Q: What surface of the target does the binder cover?

A: It covers a mostly helical face of a bacterial HTH MarR-type domain-containing protein, where an aromatic and nonpolar patch lies among charged side chains, with a loop and strands alongside. All structures and binding effects here are inferred by computation, not observed.

Q: The target sequence is MELTCKWITLANRYYYMYLAKALAPYGINTSQYLFIAVLCREPGITQDKLPERIGINKSNVTRVLAQLEEAGFIRRESNPQDKRTTTVHPTQRAYEAYPHIMKVVAEWDAATTSMFSEEEKQTLQAQLRRLAQSAREYRGQGEARTGGEVEEG

The starting binder, built around two helices, is MSERERERERERGKRRRIEDLLDDFEELVERGIKYFLRVEAALIEAIRSGGPGARRRIRRHIETLERIVKFIAKMAEFYAEQILAVLAQ

Structure prediction before any mutation:
Amino acid sequence: MELTCKWITLANRYYYMYLAKALAPYGINTSQYLFIAVLCREPGITQDKLPERIGINKSNVTRVLAQLEEAGFIRRESNPQDKRTTTVHPTQRAYEAYPHIMKVVAEWDAATTSMFSEEEKQTLQAQLRRLAQSAREYRGQGEARTGGEVEEG
Amino acid sequence: MSERERERERERGKRRRIEDLLDDFEELVERGIKYFLRVEAALIEAIRSGGPGARRRIRRHIETLERIVKFIAKMAEFYAEQILAVLAQ
């Protein structure tokens, strides 16, 4: 039985091996790059929205944000009128890194999809987007059914 | 599938790629402008209210506004390069 998750997992592992090497000169590791990319496109987003936006749990978000702040990629700011939310802002270092991140990602994408026609590539992108949305909904349904206390393996 | 049909498919694919790049850039600019306006409002409030640390907040906001503009300009260059690369295929 061939399941789609096999190919997603394998492609992602090679992608992250590539990212680890390609991003090292910029002082960015593979846990950080997606945060920088998201924050440069949505500067000032509240910290509480990042777990959903990135697809990882809250404690991991907190840990990576601390690393990014220590490395000078972000600045956090408390809202004096709503102290429950903290806004996250990219620094000059993050903004300078973003186009390099995009070039690295675009290069891998172009190299690894070079055997596809343009139509095939766009179909693949569309189906992967649908799968990601479905996976997000499935996780939300599990949390709603059990009140958000679902055991995480 | 004939060679002419393959060429038409390739050209349709290129156009869709360019449209996707333009849509992505438009979203980046739109969000950047929104953030710019929020920072501008915060700058105006810091000037109006004053108080301890106002000078530092004002400087920080001005620097952030400059960085937003520079970022959008750099990304315009990035997207232009990506589009030109597609057209060169």
């Amino acid at each position: 039985m061939e399941l789609t998750c096999k190919w997603i997992t394998l492609a992602n592992r090679y992608y992250y091996m590539y990212l680890a090497k390609a991003l090292a000169p910029y002082g960015i590791n593979t846990s950080q790059y997606l945060f920088i990319a998201v924050l440069c496109r949505e500067p000032g987003i509240t910290q509480d929205k990042l777990p959903e936006r990135i697809g990882i749990n809250k404690s991991n978000v907190t840990r990576v944000l601390a690393q990014l702040e220590e490395a000078g990629f972000i600045r956090r700011e408390s809202n004096p009128q709503d102290k429950r939310t903290t806004t996250v802002h990219p620094t000059q270092r993050a903004y300078e890194a973003y186009p390099h991140i995009m070039k690295v990602v675009a290069e891998w994408d172009a190299a690894t999809t070079s055997m596809f026609s343009e139509e095939e590539k766009q179909t693949l992108q569309a189906q992967l987007r649908r799968l990601a949305q479905s996976a997000r909904e499935y996780r939300g349904q599990g949390e709603a059914r059990t009140g958000g206390e679902v055991e995480e393996g | 599938m004939s060679e002419r049909e393959r060429e038409r498919e390739r050209e349709r694919g290129k156009r869709r790629r360019i449209e996707d790049l333009l849509d992505d850039f438009e979203e980046l600019v739109e969000r950047g402008i929104k953030y710019f306006l929020r920072v501008e409002a915060a700058l105006i409030e810091a000037i109006r209210s004053g108080g301890p640390g106002a000078r530092r907040r004002i400087r920080r906001h001005i620097e952030t506004l400059e960085r937003i503009v520079k970022f959008i300009a750099k990304m315009a260059e990035f997207y232009a390069e990506q589009i030109l690369a597609v057209l060169a295929q």

With that as the baseline, what does His61→Tyr do?

A: The variant performs about the same in silico. His61, on the binder's second helix, has no steady contact, and tyrosine only grazes the target's Glu77. The baseline stays.

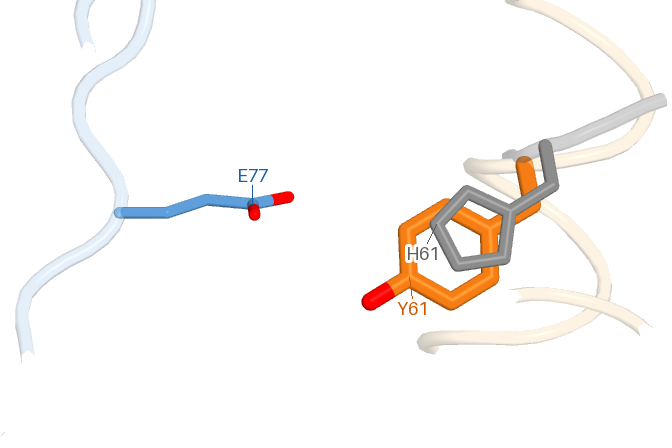
His61→Tyr near the target's Glu77, with the old side chain gray, the new one orange and target residues blue. Dashes in these pictures mark polar contacts in a single prediction; the discussion ignores those that don't recur across predictions.

Q: And Phe71→Leu, on the same helix?

A: It is expected to be a much weaker binder, so Phe71 remains. Phenylalanine packs against the target's Tyr95 and Tyr98. With leucine the binder adopts a different pose, and this side chain meets the target's Thr91, Gln92 and Tyr95. A broad ring may suit the tyrosines better than a smaller, branched group.

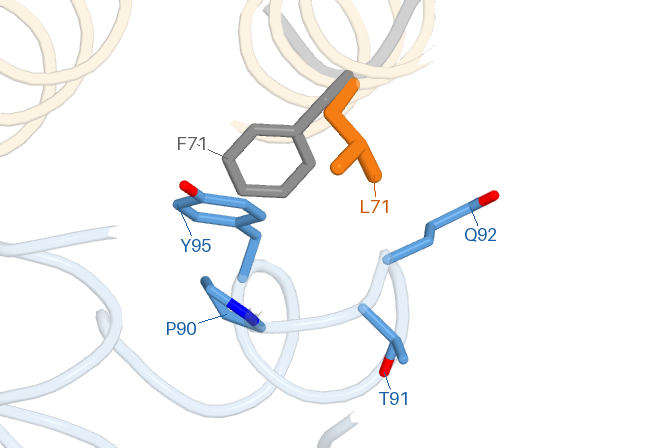
Phe71→Leu with the target's Pro90, Thr91, Gln92 and Tyr95, the old binder overlaid on the new pose.

Q: What about Leu28→Asp with Arg31→Phe, on the first helix?

A: The pair underperforms badly in silico and is dropped. Leu28 lies against the target's Arg41, and Arg31 forms a salt bridge with the target's Glu42. The variant has no reliably predicted placement, so its contacts cannot be read, and neither mutation can be singled out.

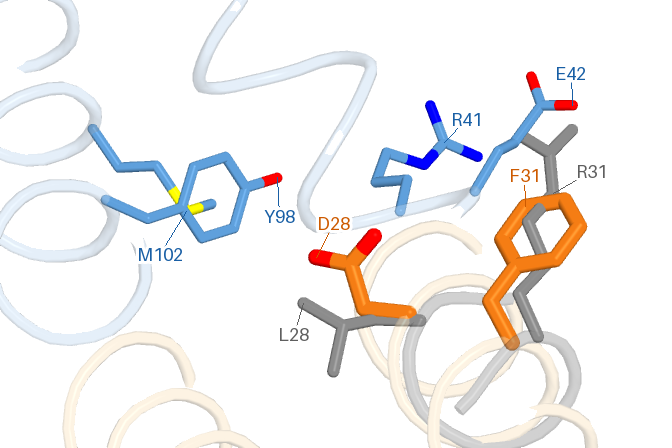
Leu28→Asp and Arg31→Phe with the target's Arg41, Glu42, Tyr98 and Met102.

Q: How does Arg60→Gln fare?

A: It is level with the baseline in silico and is not adopted. Glutamine keeps this second-helix position against the target's Arg75 while removing a like-charge pairing. Any benefit may be offset as the binder's Arg38 loses its hydrogen bond to the backbone of the target's Pro43.

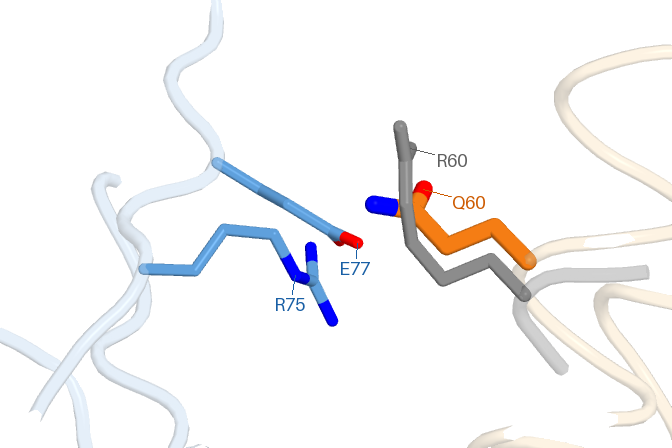
Arg60→Gln with the target's Arg75 and Glu77.

Q: What happens with Tyr35→Phe?

A: A much weaker binder is expected, and tyrosine stays. From the first helix, Tyr35 packs on the target's Pro43 and His89 and hydrogen-bonds to the histidine. Phenylalanine, lacking the hydroxyl, retains only Pro43. The binder's Arg38 also loses its backbone bond, and its Arg60 trades the target's Arg75 for a salt bridge with Glu77. The hydroxyl probably helps seat this region.

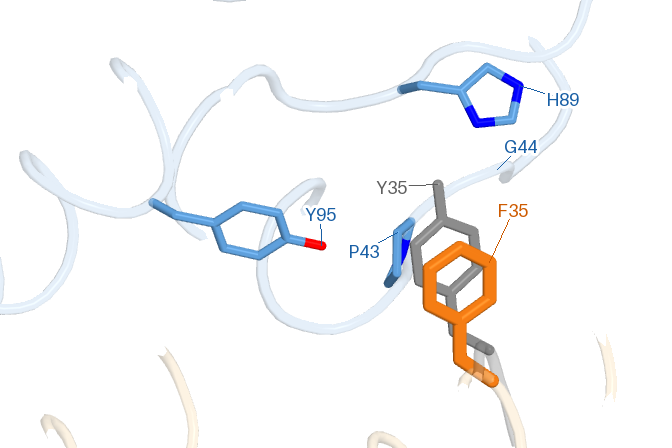
Tyr35→Phe with the target's Pro43, Gly44, His89 and Tyr95.

Q: And Tyr35→Asn together with Lys74→Glu?

A: This too underperforms heavily in silico and is discarded. Asparagine is polar but apparently too short to reach the target's His89, keeping only Pro43. The binder's Lys74 rests on the target's Pro99, which glutamate merely brushes. Losing His89 again fits the previous result, though either mutation could contribute.

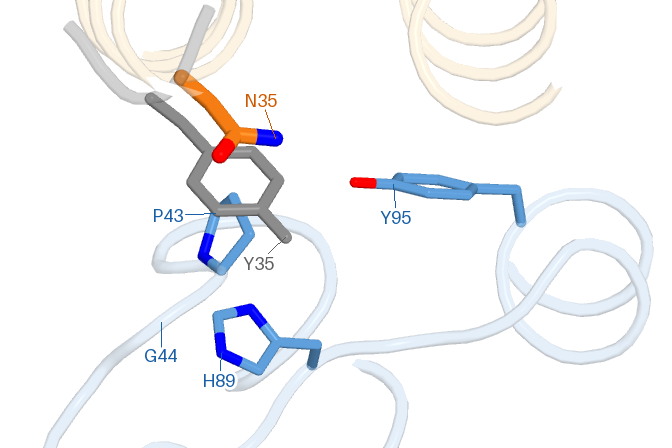
Tyr35→Asn with the target's Pro43, Gly44, His89 and Tyr95.

Q: What do Glu9→His and Asp24→Glu do on the first helix?

A: They are expected to make a weaker binder, so neither is kept. His9 replaces a like-charge encounter with the target's Glu119 with a hydrogen bond. Glu24 keeps a backbone hydrogen bond with the target's Arg41, but the salt bridges to that arginine from binder positions 24 and 27 disappear. The longer acid may fit poorly despite its unchanged charge.

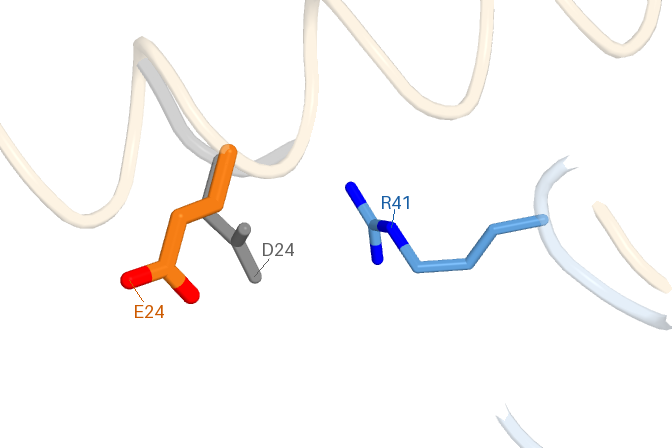
Asp24→Glu with the target's Arg41.

Q: What about Arg67→Ile?

A: It outperforms the baseline in silico and takes its place. Both side chains pack from the second helix onto the target's Gln92 and Tyr95, so the partners alone do not explain the gain. Plausibly, a compact nonpolar group covers the tyrosine without the cost of partly burying a flexible, charged one.

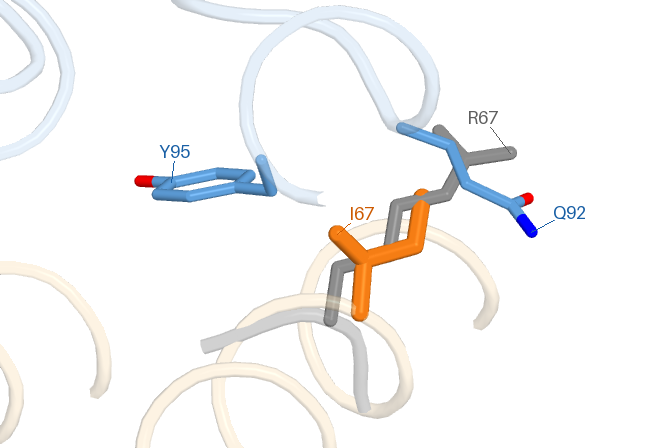
Arg67→Ile with the target's Gln92 and Tyr95.

Q: On that baseline, how do Ile33→Val and His61→Tyr perform?

A: Predicted binding is essentially unchanged, and the baseline holds. Neither side chain at binder position 33 engages the target steadily, and Tyr61 again just skims the target's Glu77.

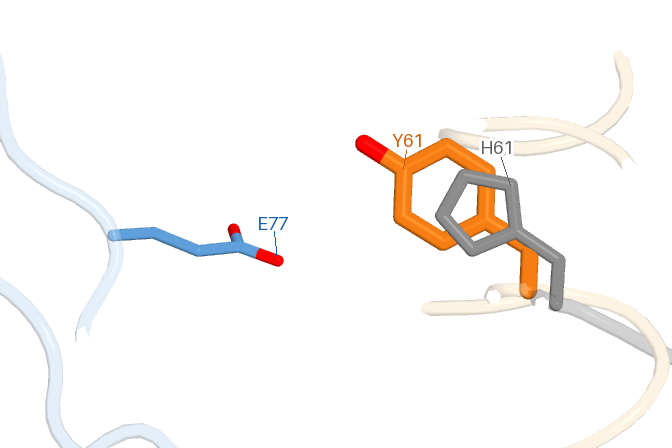
His61→Tyr beside the target's Glu77.

Q: What about Arg31→Asn, Gly32→Asn, His61→Tyr and Ala85→Lys together?

A: This variant is expected to be a stronger binder, and all four carry forward. Asn31 exchanges the salt bridge with the target's Glu42 for a hydrogen bond to the backbone of Arg41. Where glycine had no steady contact, Asn32 hydrogen-bonds to the target's Cys40 backbone and Tyr95, and packs on Pro43. The binder's Leu28 also reaches the target's Tyr98. Tyr61 and Lys85 make no lasting contact, so the short amides, well suited to exposed backbone, are the likeliest contributors, though neither is tested alone.

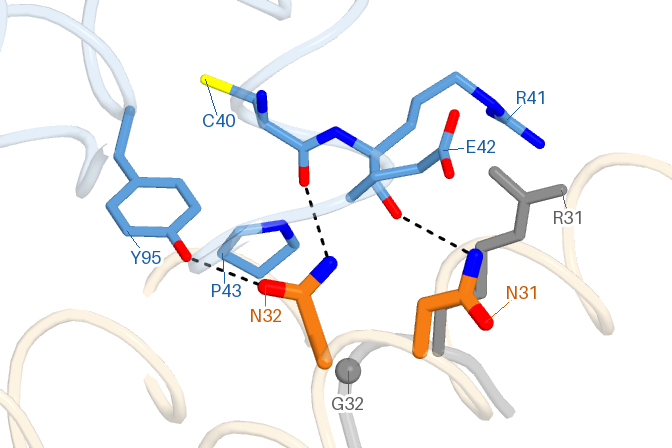
Arg31→Asn and Gly32→Asn with the target's Cys40, Arg41, Glu42, Pro43 and Tyr95.

Q: And Gly13→Ala with Val69→Pro?

A: The pair outperforms in silico and becomes the baseline. Gly13, on the first helix, hardly meets the target, whereas alanine packs on the target's Glu118 and Glu119 and makes a backbone hydrogen bond with Gln122. Position 69 stays out of contact, but the binder's Met75 and Phe78 gain the target's Met102 and Ala106, respectively. Alanine favors helices, while proline usually disrupts them and might bend the second helix here. Their shares cannot be separated.

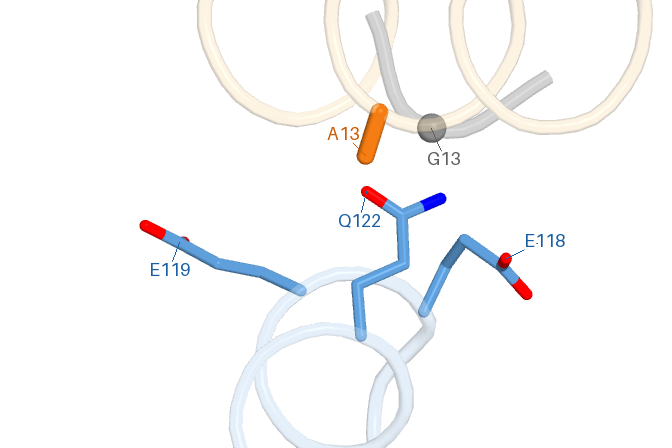
Gly13→Ala with the target's Glu118, Glu119 and Gln122.

Q: What comes of Arg16→Gln, Leu28→Asn, Arg38→Gln and Phe71→Leu?

A: The combination is expected to be a far weaker binder and is set aside. Gln16 touches the target's Gln122 without arginine's hydrogen bond, and Gln38 loses the target's Pro43. Asn28 hydrogen-bonds to the target's Tyr98 where leucine packed. Leu71 still meets the target's Tyr95 and Tyr98 and adds Pro99, but the binder's Asp24, Asn32 and Met75 each shed an interaction. The cost may be spread across these changes.

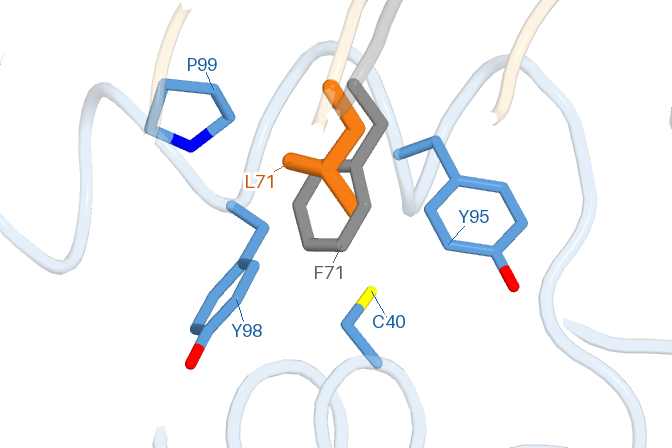
Phe71→Leu with the target's Cys40, Tyr95, Tyr98 and Pro99.

Q: How about Glu9→Tyr and Phe78→Met?

A: In silico the variant ties with the baseline, which stays. Tyr9 removes a like charge near the target's Glu119 but scarcely touches it. Met78 packs on the target's Pro99 instead of Met102 and Ala106, suggesting that another nonpolar side chain can serve. The binder's Arg38 and Tyr79 lose their hydrogen bonds, so neither bond seems indispensable.

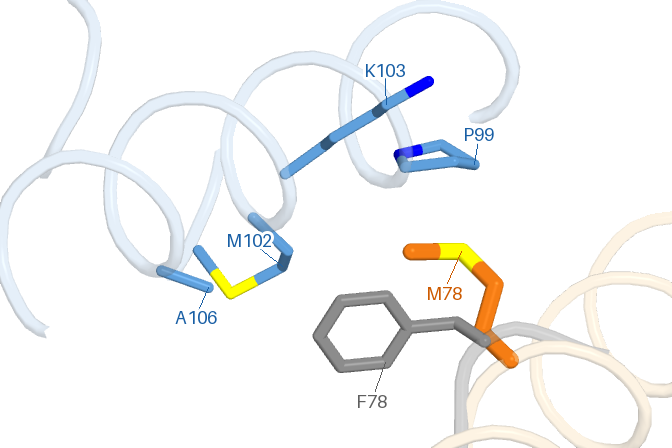
Phe78→Met with the target's Pro99, Met102, Lys103 and Ala106.

Q: And Phe71→Leu with Phe78→Glu?

A: These underperform in silico and are not retained. Leu71 packs on the target's Tyr95, Tyr98 and Pro99, while Glu78 leaves the target's Met102 and Ala106, and the binder's Tyr79 loses its bond to the target's Arg41. A charge probably suits that nonpolar patch poorly, but Leu71 alone was already unfavorable on the starting design.

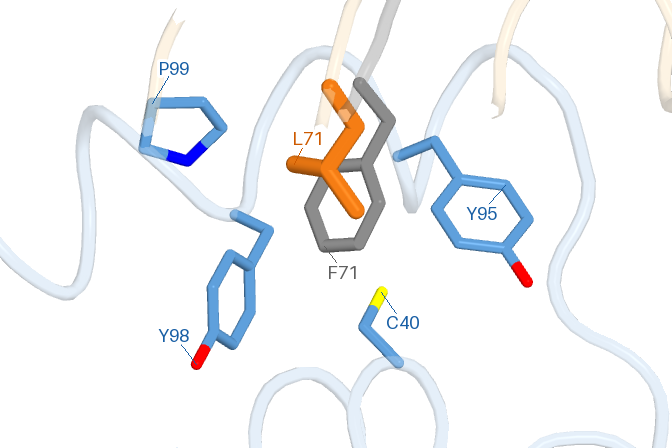
Phe71→Leu among the target's Cys40, Tyr95, Tyr98 and Pro99.

Q: What do Ala13→Glu and Arg17→Glu do?

A: A weaker binder is expected, leaving the baseline in place. Glu13 retains alanine's contacts but brings negative charge to the target's Glu118 and Glu119. Glu17 turns a salt bridge with Glu118 into a like-charge pairing, and the binder's Arg16 loses its bond to the target's Gln122. Repulsion is a reasonable explanation.

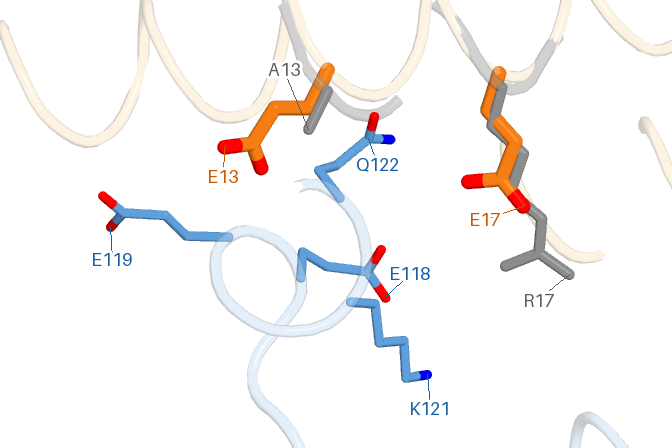
Ala13→Glu and Arg17→Glu with the target's Glu118, Glu119, Lys121 and Gln122.

Q: What about Leu28→Tyr and Tyr79→Val?

A: The variant underperforms in silico and is passed over. Tyr28 packs on the target's Cys40, Tyr95 and Tyr98 but leaves Arg41, and Val79 cannot make tyrosine's hydrogen bond to that arginine. The binder's Arg16 gains a salt bridge with the target's Glu118 as Ala13 loses contacts. The bulkier ring may shift the first helix, though its effect is not isolated.

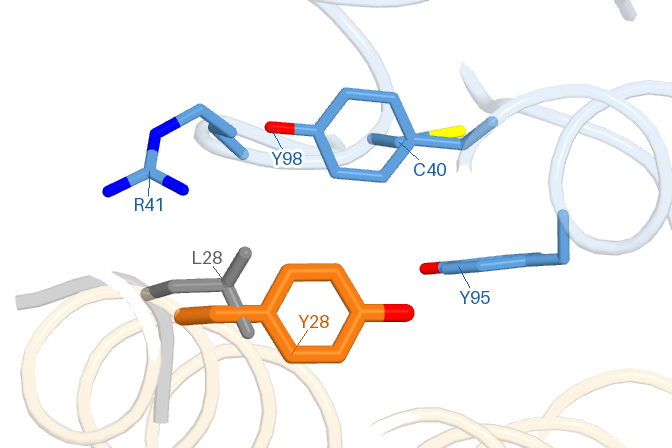
Leu28→Tyr with the target's Cys40, Arg41, Tyr95 and Tyr98.

Q: How do Ala13→Arg, Arg16→Gln, Asn32→Thr and Pro52→Asp fare?

A: Together they are expected to give a weaker binder, and none is kept. Arg13 packs on the target's Glu118 and Glu119 without a salt bridge and hydrogen-bonds to Gln122, which Gln16 only grazes. Thr32 gives up asparagine's hydrogen bonds and packing, perhaps the main cost. Binder position 52, in a loop, has no steady contact either way.

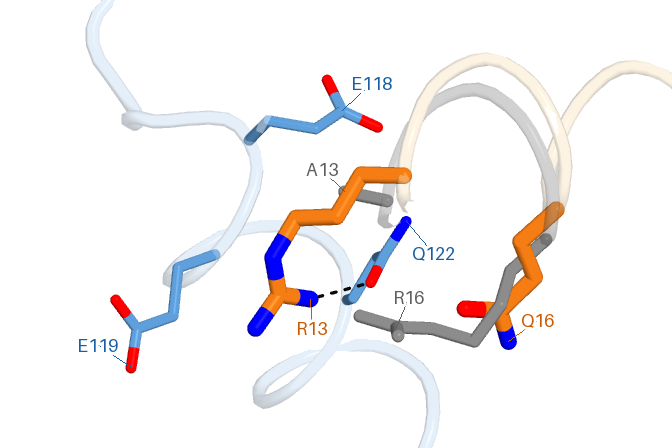
Ala13→Arg and Arg16→Gln with the target's Glu118, Glu119 and Gln122.

Q: And Asp20→Asn, Asn32→Gln, Thr64→Asp and Ile67→His?

A: This set underperforms in silico, so the baseline stands. Position 20 remains out of contact, and Asp64 gains a salt bridge with the target's Arg75. Gln32 preserves asparagine's hydrogen bonds but loses the target's Pro43. His67 hydrogen-bonds to the target's Gln92 but leaves Tyr95, and the binder's Leu28 and Met75 also lose packing. The new polar contacts apparently do not repay those losses.

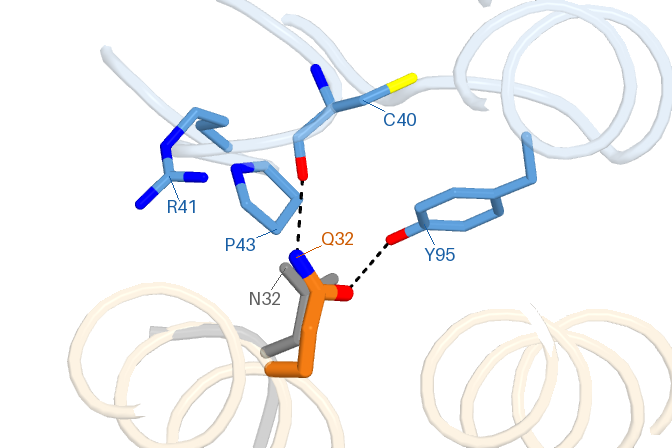
Asn32→Gln with the target's Cys40, Arg41, Pro43 and Tyr95.

Q: Which design is best overall?

A: The one carrying Gly13→Ala, Arg31→Asn, Gly32→Asn, His61→Tyr, Arg67→Ile, Val69→Pro and Ala85→Lys. It is expected to be a much stronger binder than the start, and its interface is confidently predicted.

Its sequence is MSERERERERERAKRRRIEDLLDDFEELVENNIKYFLRVEAALIEAIRSGGPGARRRIRRYIETLEIIPKFIAKMAEFYAEQILKVLAQ

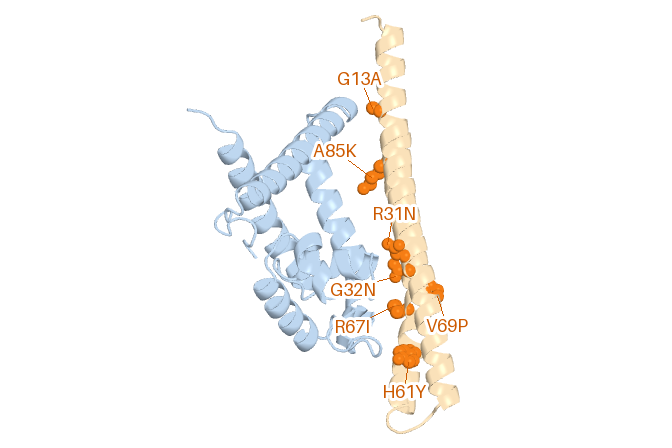
The final complex, with the target pale blue, the binder pale orange and side chains that differ from the start as orange spheres.

Q: What does this target want from a binder?

A: The predictions favor nonpolar cover for the target's helix from Tyr95 to Ala106, supplied by the binder's Leu28, Ile67, Phe71, Met75 and a nonpolar residue at 78. The clearest single-mutation evidence supports isoleucine at 67, phenylalanine at 71 and tyrosine at 35, whose hydroxyl can bond to the target's His89.

Combined variants suggest short amides at binder positions 31 and 32 for the backbone of the target's Cys40 and Arg41, with Asp24 and Glu27 pairing with that arginine. Near the target's Glu118, Glu119 and Gln122, they favor a small Ala13 alongside Arg16 and Arg17.

The predictions argue against acids at binder positions 13, 17 and 78, replacing the ring at 71 with leucine, removing the hydroxyl at 35, and trading close packing for extra polar contacts.